# Designing a binder for the Y115–T119 strand of an IS200/IS605 transposase

The target here is an IS200/IS605 family transposase from Bacillota, possibly just one domain of it. Enzymes of this family move DNA elements as single strands.

Target sequence: MSDTEYQKNRHSCYYLKYHLVVAIKYRHPVLGIEEIRTRLLELSYRLIEEDWGCHIDNINTDLDHVHILFSATPQIQLSKLVNNYKTVTARLIRKEFPEELKPFFWKPYFWSDSYFIGTVSDVTDKMISKYIDNQGKK

The binder is a 66-residue miniprotein.

Starting binder sequence: MIEKIRRFLKKNFPFLSDDFLDKLLSKNPDVVIIPEEEFDEGKYESVAMMFGDDGRYYLLLKKRKQ

The two are predicted to dock like this:
């Protein structure tokens, strides 16, 4: 392998941008509770950046859902990342905020089962970032 | 065809706003939705992946450019 081919292979590591949307079960306005919103944001950075080695480009919430724009290498298995994110954030937030969640849930619920994840290359970065920012301005 | 896809997305993923759906579908006018197990990577590229309340993965796909 020539030095030129070796350096091409070293520079062929690319990040792909994704837009993840997850929603609170029954769409209850749980993220209107500031302590929960703040903790969710903190956990999101820990899980997605430290545990999964991705980069959060933008994250914002509404009362009942979160939008995450993040960059990941092609090796990241997105369904496993999303499942881990939902499982860990739900578990920790239910453990830390049982009284705040009690009015909304009679069982150990938090996230809806459904979610959406799409590539940003098919939806422009500027449109996605603007949408996320507007959701936060409520 | 786009109207059927939009109705599917609004029905099964109501947290996606009308503005978000408008932008997604205008950028991807020739998309189809199939369950994950029917995906053919050689013919299509994935625009989005969705997990439904029915426990299935769905793919929003478009044909690969030649």
């Amino acid at each position: 392998m020539s030095d030129t081919e070796y350096q091409k292979n070293r520079h062929s590591c690319y990040y792909l941008k994704y837009h993840l949307v997850v929603a609170i079960k029954y769409r209850h306005p749980v993220l209107g509770i500031e302590e929960i919103r703040t903790r969710l944001l903190e956990l999101s950075y820990r899980l997605i950046e430290e545990d999964w080695g991705c980069h959060i480009d933008n994250i914002n919430t509404d009362l009942d859902h979160v939008h995450i724009l993040f960059s990941a290498t092609p090796q990241i298995q997105l369904s496993k990342l999303v499942n881990n994110y939902k499982t860990v954030t739900a578990r920790l937030i239910r453990k830390e905020f049982p009284e705040e969640l009690k009015p909304f849930f009679w069982k150990p619920y938090f996230w809806s089962d459904s979610y959406f994840i799409g590539t940003v290359s098919d939806v422009t970065d500027k449109m996605i970032s603007k949408y996320i920012d507007n959701q936060g301005k409520k | 065809m786009i109207e059927k896809i939009r109705r599917f997305l609004k029905k099964n993923f109501p947290f996606l706003s009308d503005d978000f759906l408008d932008k997604l579908l205008s950028k991807n006018p020739d998309v189809v939705i199939i369950p994950e197990e029917e995906f053919d990577e050689g013919k299509y590229e994935s625009v989005a992946m969705m997990f439904g309340d029915d426990g299935r993965y769905y793919l929003l796909l478009k044909k690969r450019k030649q």

The chemical problem is a mixed surface. The target offers a β-strand, Y115 to T119, whose backbone can pair with a strand from a binder. Around it lie greasy side chains (V21, A23, F116, I117), but also polar and charged ones (H19, H65, S79, D113, S114, D122). A binder has to satisfy the backbone, cover the grease and avoid a charge clash with the acids.

The starting binder pairs its second strand with the target's: V47 with T119, M49 with I117, F51 with Y115. A48 and M50 lie against F116, joined by L16 from a loop and by F20 and L24 from helix 2. F13 sits on S114, and F15 covers V21, A23 and Y115. Two binder acids, E45 and D53, lie near the target acids D122 and D113.

All structures and binding effects below are computed, not measured, so read each as a model's prediction. Each variant is compared with the parent, meaning the best design so far.

## 1. L to K at position 59

This mutation leaves computed binding about where it was, so the parent stays. L59 is on strand 3 and has no steady contact with the target, and neither does K59. The binder's S17 and F20 lose their contacts with the target's Y131, apparently at little predicted cost. The likely reason for the flat result is that the side chain points at nothing on the target, so its charge hardly matters.

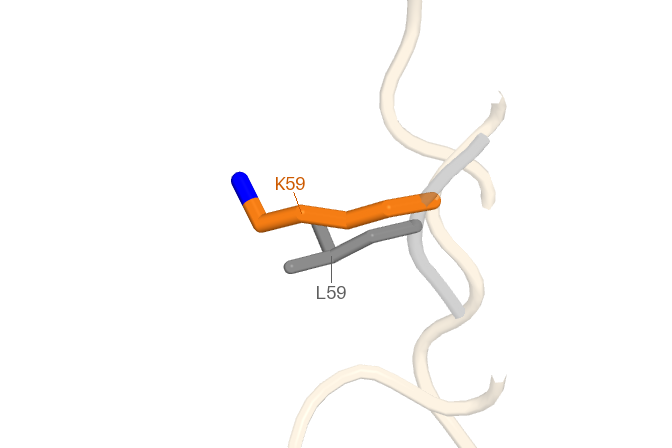
Close-up of L59K, with the old side chain in gray and the new one in orange; no target residue is close enough to be drawn. Here and below, any dashes link polar atoms that lie close in one sampled model; the text goes by what most predictions agree on, which may be fewer bonds.

## 2. A to I at position 48, M to L at position 50, F to L at position 51

The triple variant is predicted to bind more weakly, and the parent is kept. In the parent, A48 and M50 both touch F116, while F51 covers D113 and Y115 and pairs with Y115 through its backbone. With all three changed, the model no longer settles on a reliable placement, so the new contacts can't be read. One possible factor is size: I is bulkier than A where the strand meets F116. The three mutations aren't separated.

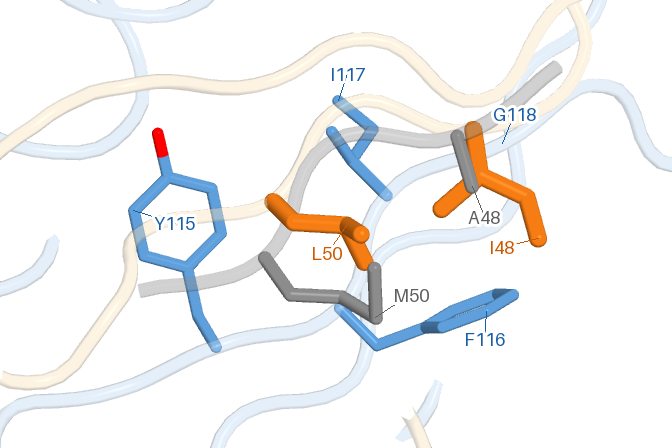
Close-up of A48I and M50L beside the target's Y115, F116, I117 and G118.

## 3. L to K at position 24, F to V at position 51

By the score, this variant is inferior to the parent, which remains in place. L24 is a helix 2 residue resting on F116, and F51 is the strand residue beside D113 and Y115. Again the predicted placement is too uncertain to say what K24 and V51 touch. A charged K facing the aromatic F116 is a plausible liability, but V51 changed at the same time and may share the blame.

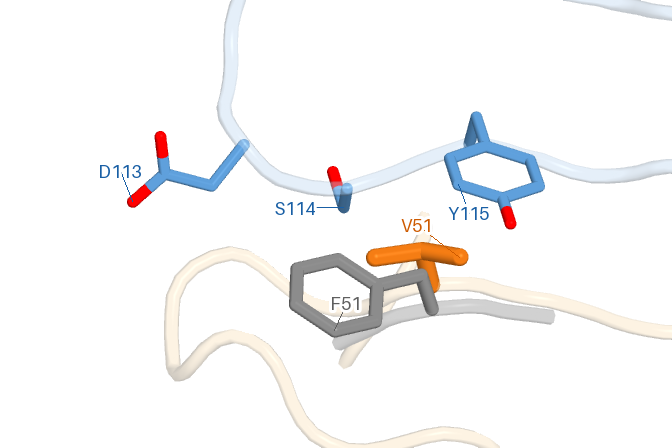
Close-up of F51V near D113, S114 and Y115, with the variant laid onto the earlier design's pose.

## 4. L to F at position 9, M to L at position 49

Computed binding goes up, and this variant becomes the parent. L9, on helix 1, had no steady contact, whereas F9 now reaches F116. L49 keeps the backbone pairing with I117 and the side-chain contact there, and adds I132. The binder also shifts: F20 gains H67 but loses Y131, S17 loses its hydrogen bond to Y131, and F15 leaves Y115. Extra hydrophobic contact probably helps, though the pair can't be split into separate contributions.

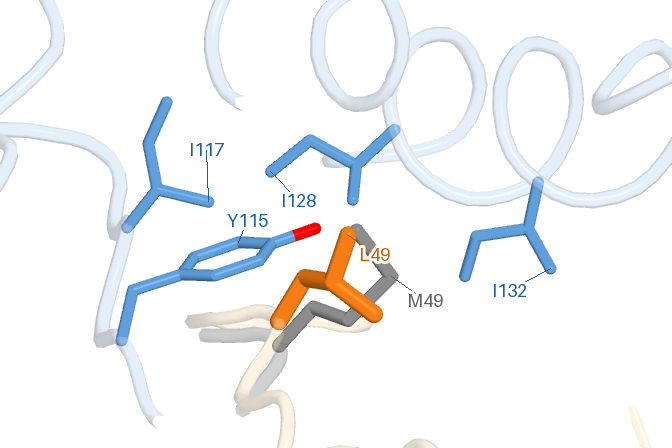
Close-up of M49L near Y115, I117, I128 and I132, with the old binder laid onto the new pose.

## 5. V to I at position 47, F to K at position 51, L to K at position 59

The model scores this variant as more likely to bind, and all three mutations carry forward. I47 keeps the backbone pairing with T119 and adds a backbone hydrogen bond to it. K51 preserves the pairing with Y115 and still lies against that ring, but gives up F51's contact with D113. K59 touches nothing, as before. The pose moves, L49 loses I132, K27 meets D122, and D53 no longer crowds D113. Added positive charge near the target's acids may contribute, but no single mutation can be credited.

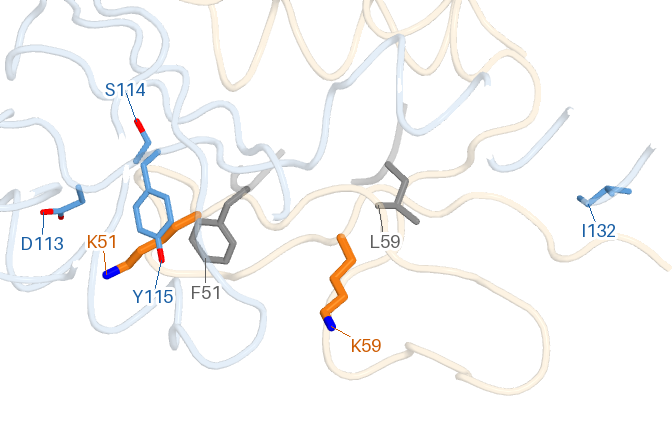
Close-up of F51K and L59K, with D113, S114, Y115 and I132 of the target.

## 6. K to R at position 51, D to S at position 53, Y to K at position 57

Predicted binding barely moves, so the parent holds. R51 does what K51 did, pairing with Y115 and lying against it. D53 hydrogen-bonds to S112 and S114, while S53 only grazes D113 and S114. Position 57 makes marginal contact either way. The backbone of N12 gains a hydrogen bond to S114, but F20 loses H67, L24 loses F116 and K27 loses D122. R and K both carry a positive charge, which may be why position 51 tolerates the swap.

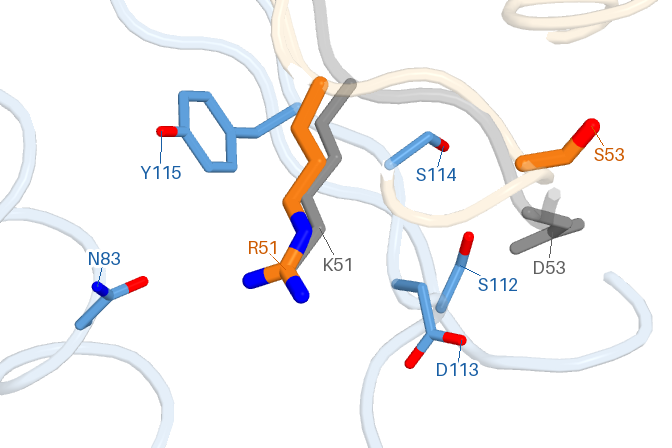
Close-up of K51R and D53S, with N83, S112, D113, S114 and Y115 of the target.

## 7. F to Q at position 15

A predicted loss follows from this single mutation, and the parent is unchanged. F15 is the loop residue that covers V21, A23 and H65 on the target. Q15 still reaches V21 and H65 but gives up A23. Since nothing else changes, the drop belongs to this position. The natural inference is that a polar amide is a poor substitute for an aromatic ring against V21 and A23.

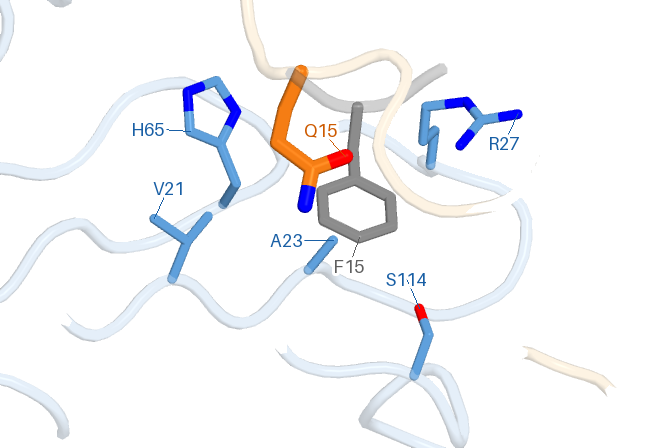
Close-up of F15Q among V21, A23, R27, H65 and S114 of the target.

## 8. D to K at position 53

The variant is superior by the score, and K53 joins the parent. On paper it gives something up: D53 hydrogen-bonds to S112 and S114, while K53 only brushes D113 and S114. F20 also loses H67, and I47 loses its extra backbone hydrogen bond to T119. In return, N12's backbone bonds to S114 and Y57 bonds to N83. Replacing an acid with a base near the target's D113 is the likeliest benefit, and here the mutation stands alone.

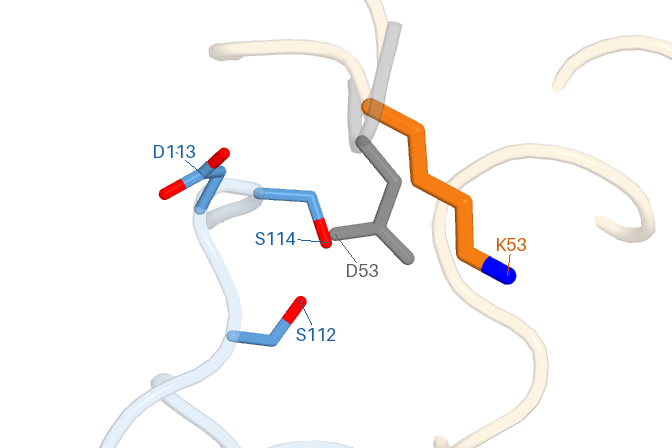
Close-up of D53K near S112, D113 and S114 of the target.

## 9. K to Q at position 51, G to Y at position 52

Computed binding falls a long way, and the parent stays. Q51 retains K51's contacts with Y115, including the backbone pairing. Y52, despite its size, touches D113 and S114 no more than G52 did. N12 loses its backbone hydrogen bond to S114, and L49 loses S79. Those losses look small beside the size of the drop. Losing K51's positive charge near D113 may matter, but the bulky Y in place of G is not ruled out.

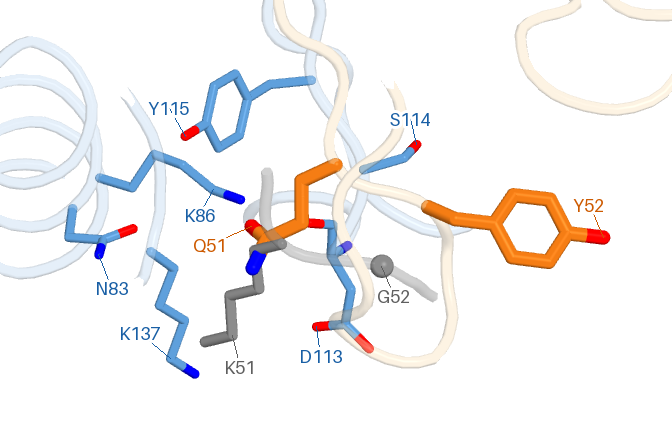
Close-up of K51Q and G52Y, with N83, K86, D113, S114, Y115 and K137 of the target.

## 10. F to M at position 9, F to Y at position 20

This pair is predicted to bind more weakly than the parent, which is retained. M9 keeps the contact with F116. Y20 holds on to H19 and F116, adds a hydrogen bond to H19, and reaches M127, I128 and Y131 as the pose shifts. K23 also gains M127, and I47 regains its backbone hydrogen bond to T119. The contacts look richer, not poorer, so they don't explain the result.

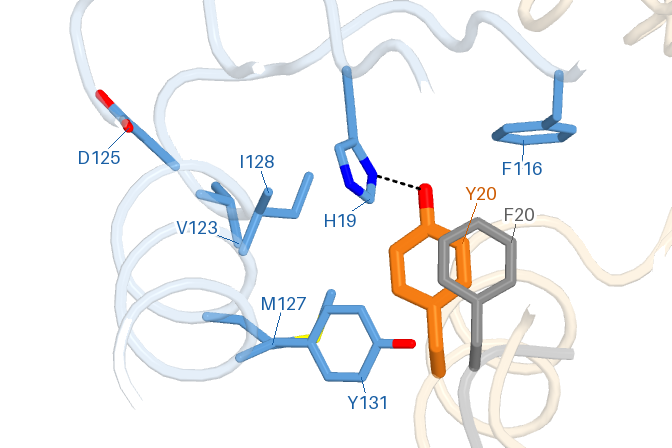
Close-up of F20Y, with H19, F116, V123, D125, M127, I128 and Y131 of the target.

## 11. A to Y at position 48, M to W at position 50

The variant is much less likely to bind, by the model, so the parent carries on. A48 and M50 are the strand residues that lie against F116. With Y and W in their places, no dependable placement emerges and the new contacts are unknown. Two large aromatic side chains probably ask for more room than this face offers, though the pair doesn't show which one is worse.

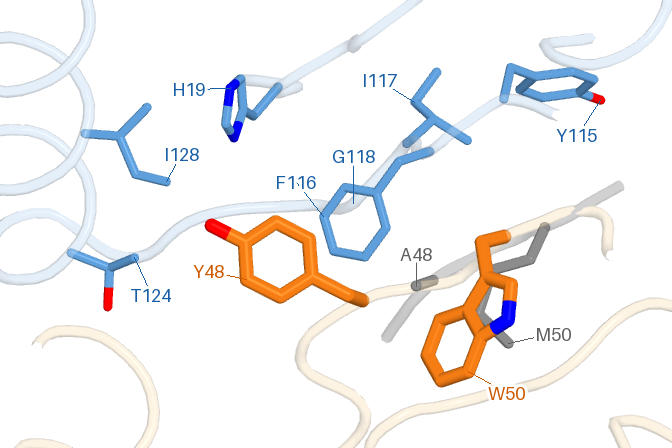
Close-up of A48Y and M50W, with H19, Y115, F116, I117, G118, T124 and I128 of the target.

## 12. F to I at position 15, E to L at position 45

There is a large predicted loss here, and the parent is kept. I15 still contacts V21, A23 and H65, just as F15 did. L45 removes an acid that sat near the target's D122, which should ease a repulsion, yet it finds no steady contact. The binder shifts as well. Losing the aromatic ring at position 15 is one candidate cause, but the contacts leave the size of the drop unexplained.

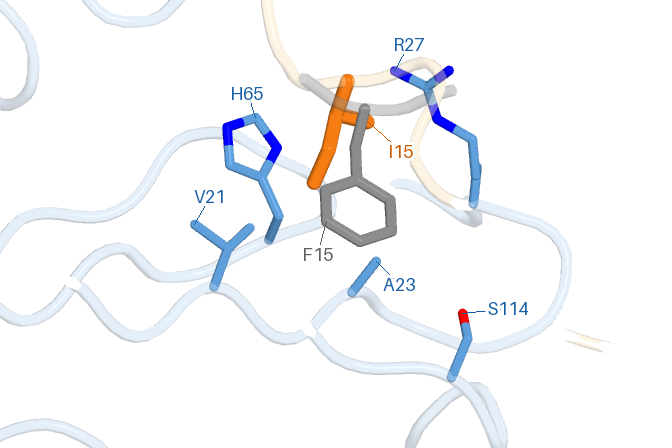
Close-up of F15I among V21, A23, R27, H65 and S114 of the target.

## 13. F to W at position 13, A to S at position 48

By the score this variant is far inferior, and the parent survives. W13 keeps F13's contacts with S114 and Y115 and adds a hydrogen bond to the backbone of Y115. S48 still meets F116. Elsewhere, K23 gains M127, L49 loses S79, and the pose moves. W is larger than F, so crowding in the loop could be behind the shift, but S48 may be at fault too.

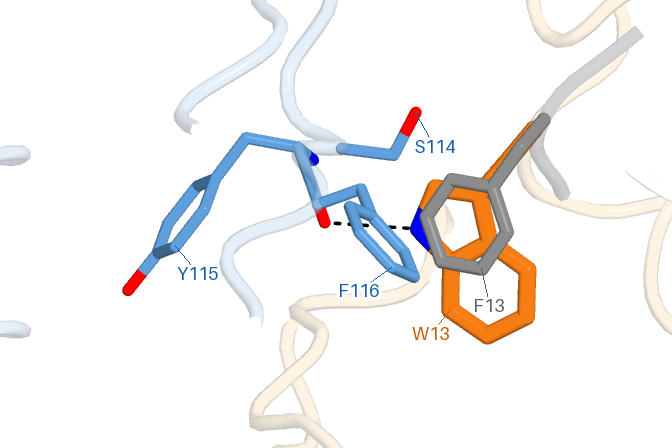
Close-up of F13W near S114, Y115 and F116 of the target.

## 14. F to L at position 13, L to I at position 61

Computed binding goes up sharply, and both mutations enter the parent. L13 keeps the contacts with S114 and Y115 and also reaches F116. I47 recovers its backbone hydrogen bond to T119. Position 61, on strand 3, has no steady target contact before or after. A smaller hydrophobic side chain may simply fit the loop better, though I61 could contribute indirectly and isn't tested alone.

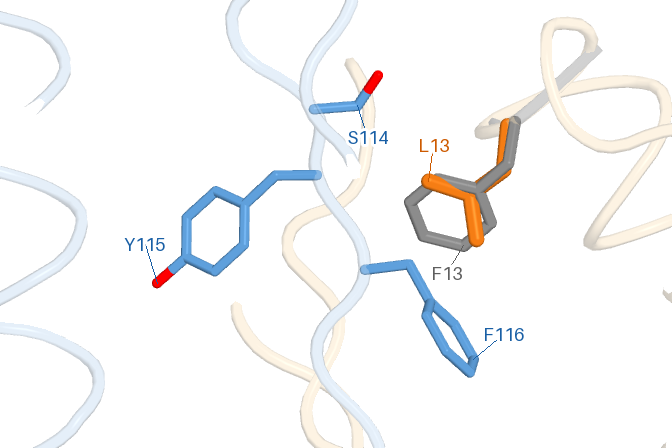
Close-up of F13L near S114, Y115 and F116 of the target.

## 15. D to N at position 19, N to Y at position 28, I to T at position 47

This triple is predicted to bind far more weakly, so the parent stays. T47 keeps both backbone links to T119. N19 has no steady contact, as D19 had none, and Y28 only skims S121. F20 even gains H67. The contacts therefore don't account for the drop. T is more polar than I, which may hurt at position 47, but the other two mutations remain suspects.

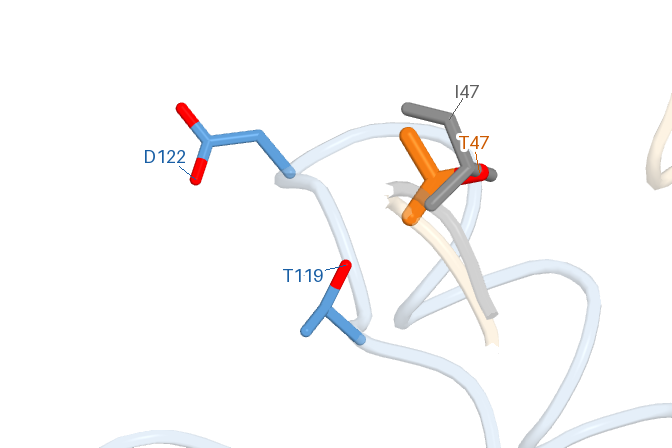
Close-up of I47T near T119 and D122 of the target.

## 16. P to Q at position 14, L to F at position 16, K to Y at position 53

Predicted binding drops heavily, and the parent is untouched. P14's backbone hydrogen bond to R27 disappears, leaving Q14 in slight contact. F16 keeps V21 and F116 and adds H19, while Y53 now rests on S114. Meanwhile F20 and L24 both lose F116, and L13 loses S114. The larger F16 may displace its neighbors from F116, but three mutations at once leave that open.

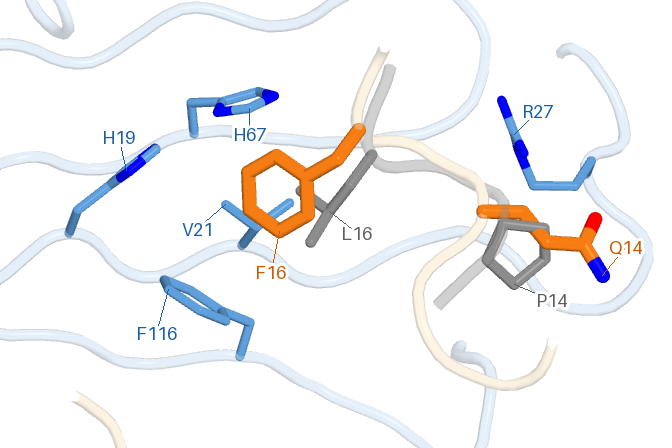
Close-up of L16F and P14Q, with H19, V21, R27, H67 and F116 of the target.

## 17. F to R at position 9

The model sees little difference, and the parent keeps F9. R9 loses the contact with F116 and finds no steady replacement. L13 also lets go of S114. On the other side, S17 gains a backbone hydrogen bond to Y131 and K27 reaches T124. These changes may offset one another; at any rate, the F9 contact doesn't appear essential.

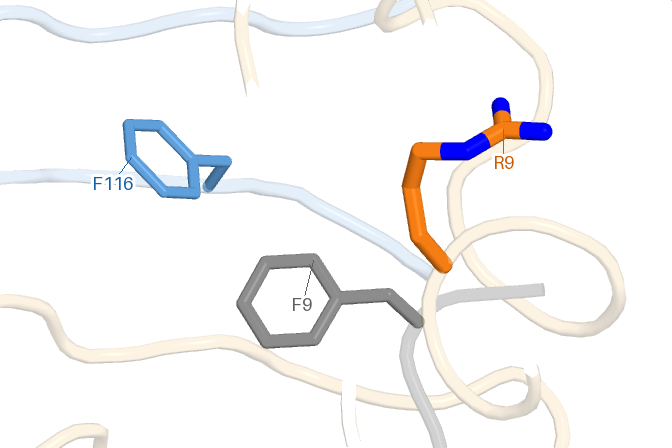
Close-up of F9R near F116 of the target.

## 18. L to F at position 49

Computed binding is essentially level, so L49 stays in the parent. F49 keeps the backbone pairing and side-chain contact with I117 and spreads onto S79 and Y115. F15, however, loses H65. Both residues are hydrophobic, which probably explains why the strand accepts either one.

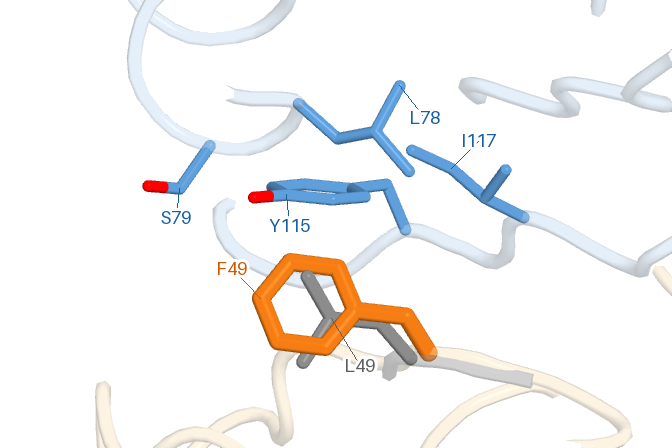
Close-up of L49F, with L78, S79, Y115 and I117 of the target.

## The best design and what this target wants

The overall best is variant 14, predicted to bind far more tightly than the starting design. It carries F9, L13, I47, L49, K51, K53, K59 and I61.

Final binder sequence: MIEKIRRFFKKNLPFLSDDFLDKLLSKNPDVVIIPEEEFDEGKYESIALMKGKDGRYYKLIKKRKQ

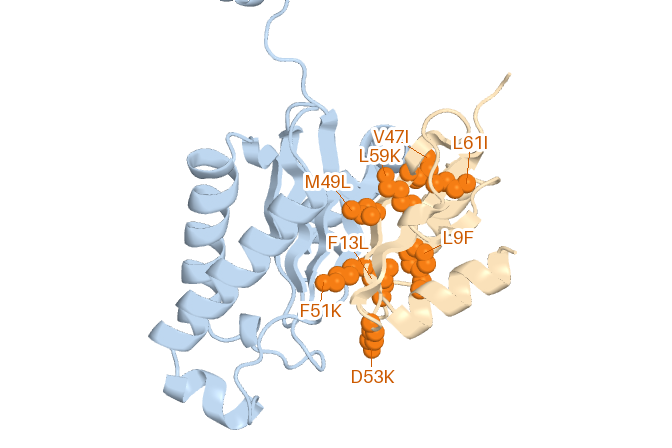
The whole final complex, with the target pale blue, the binder pale orange and the side chains that differ from the start shown as orange spheres.

The predictions favor a binder strand that pairs with the target's Y115, I117 and T119 through positions 51, 49 and 47. Pairing alone isn't enough, since Q51 and T47 both keep it in variants that score far worse. Position 49 wants a hydrophobic side chain, L or F. I is the best choice seen at 47, though it was never tried alone.

Facing F116, the predictions favor keeping A48 and M50 small or slim, with L16, F20 and L24 around them. Every variant that alters 48, 50, 16, 20 or 24 scores worse, but always with other mutations present. Large aromatics at 48 and 50, or a charge at 24, look risky.

In the loop, F15 is the clearest requirement: Q alone weakens predicted binding, and I fails in company. Position 13 seems to prefer L to W or F, with the caveat that each swap had a partner.

Near D113, positive charge is favored. K53 improves on D53 by itself, and K51 appears only in designs that hold up, with R51 an apparent equal. Avoid acids at 53. Positions 9 and 59 are forgiving: R9 and K59 each leave the score about level when tried alone, so they are good places to tune other properties.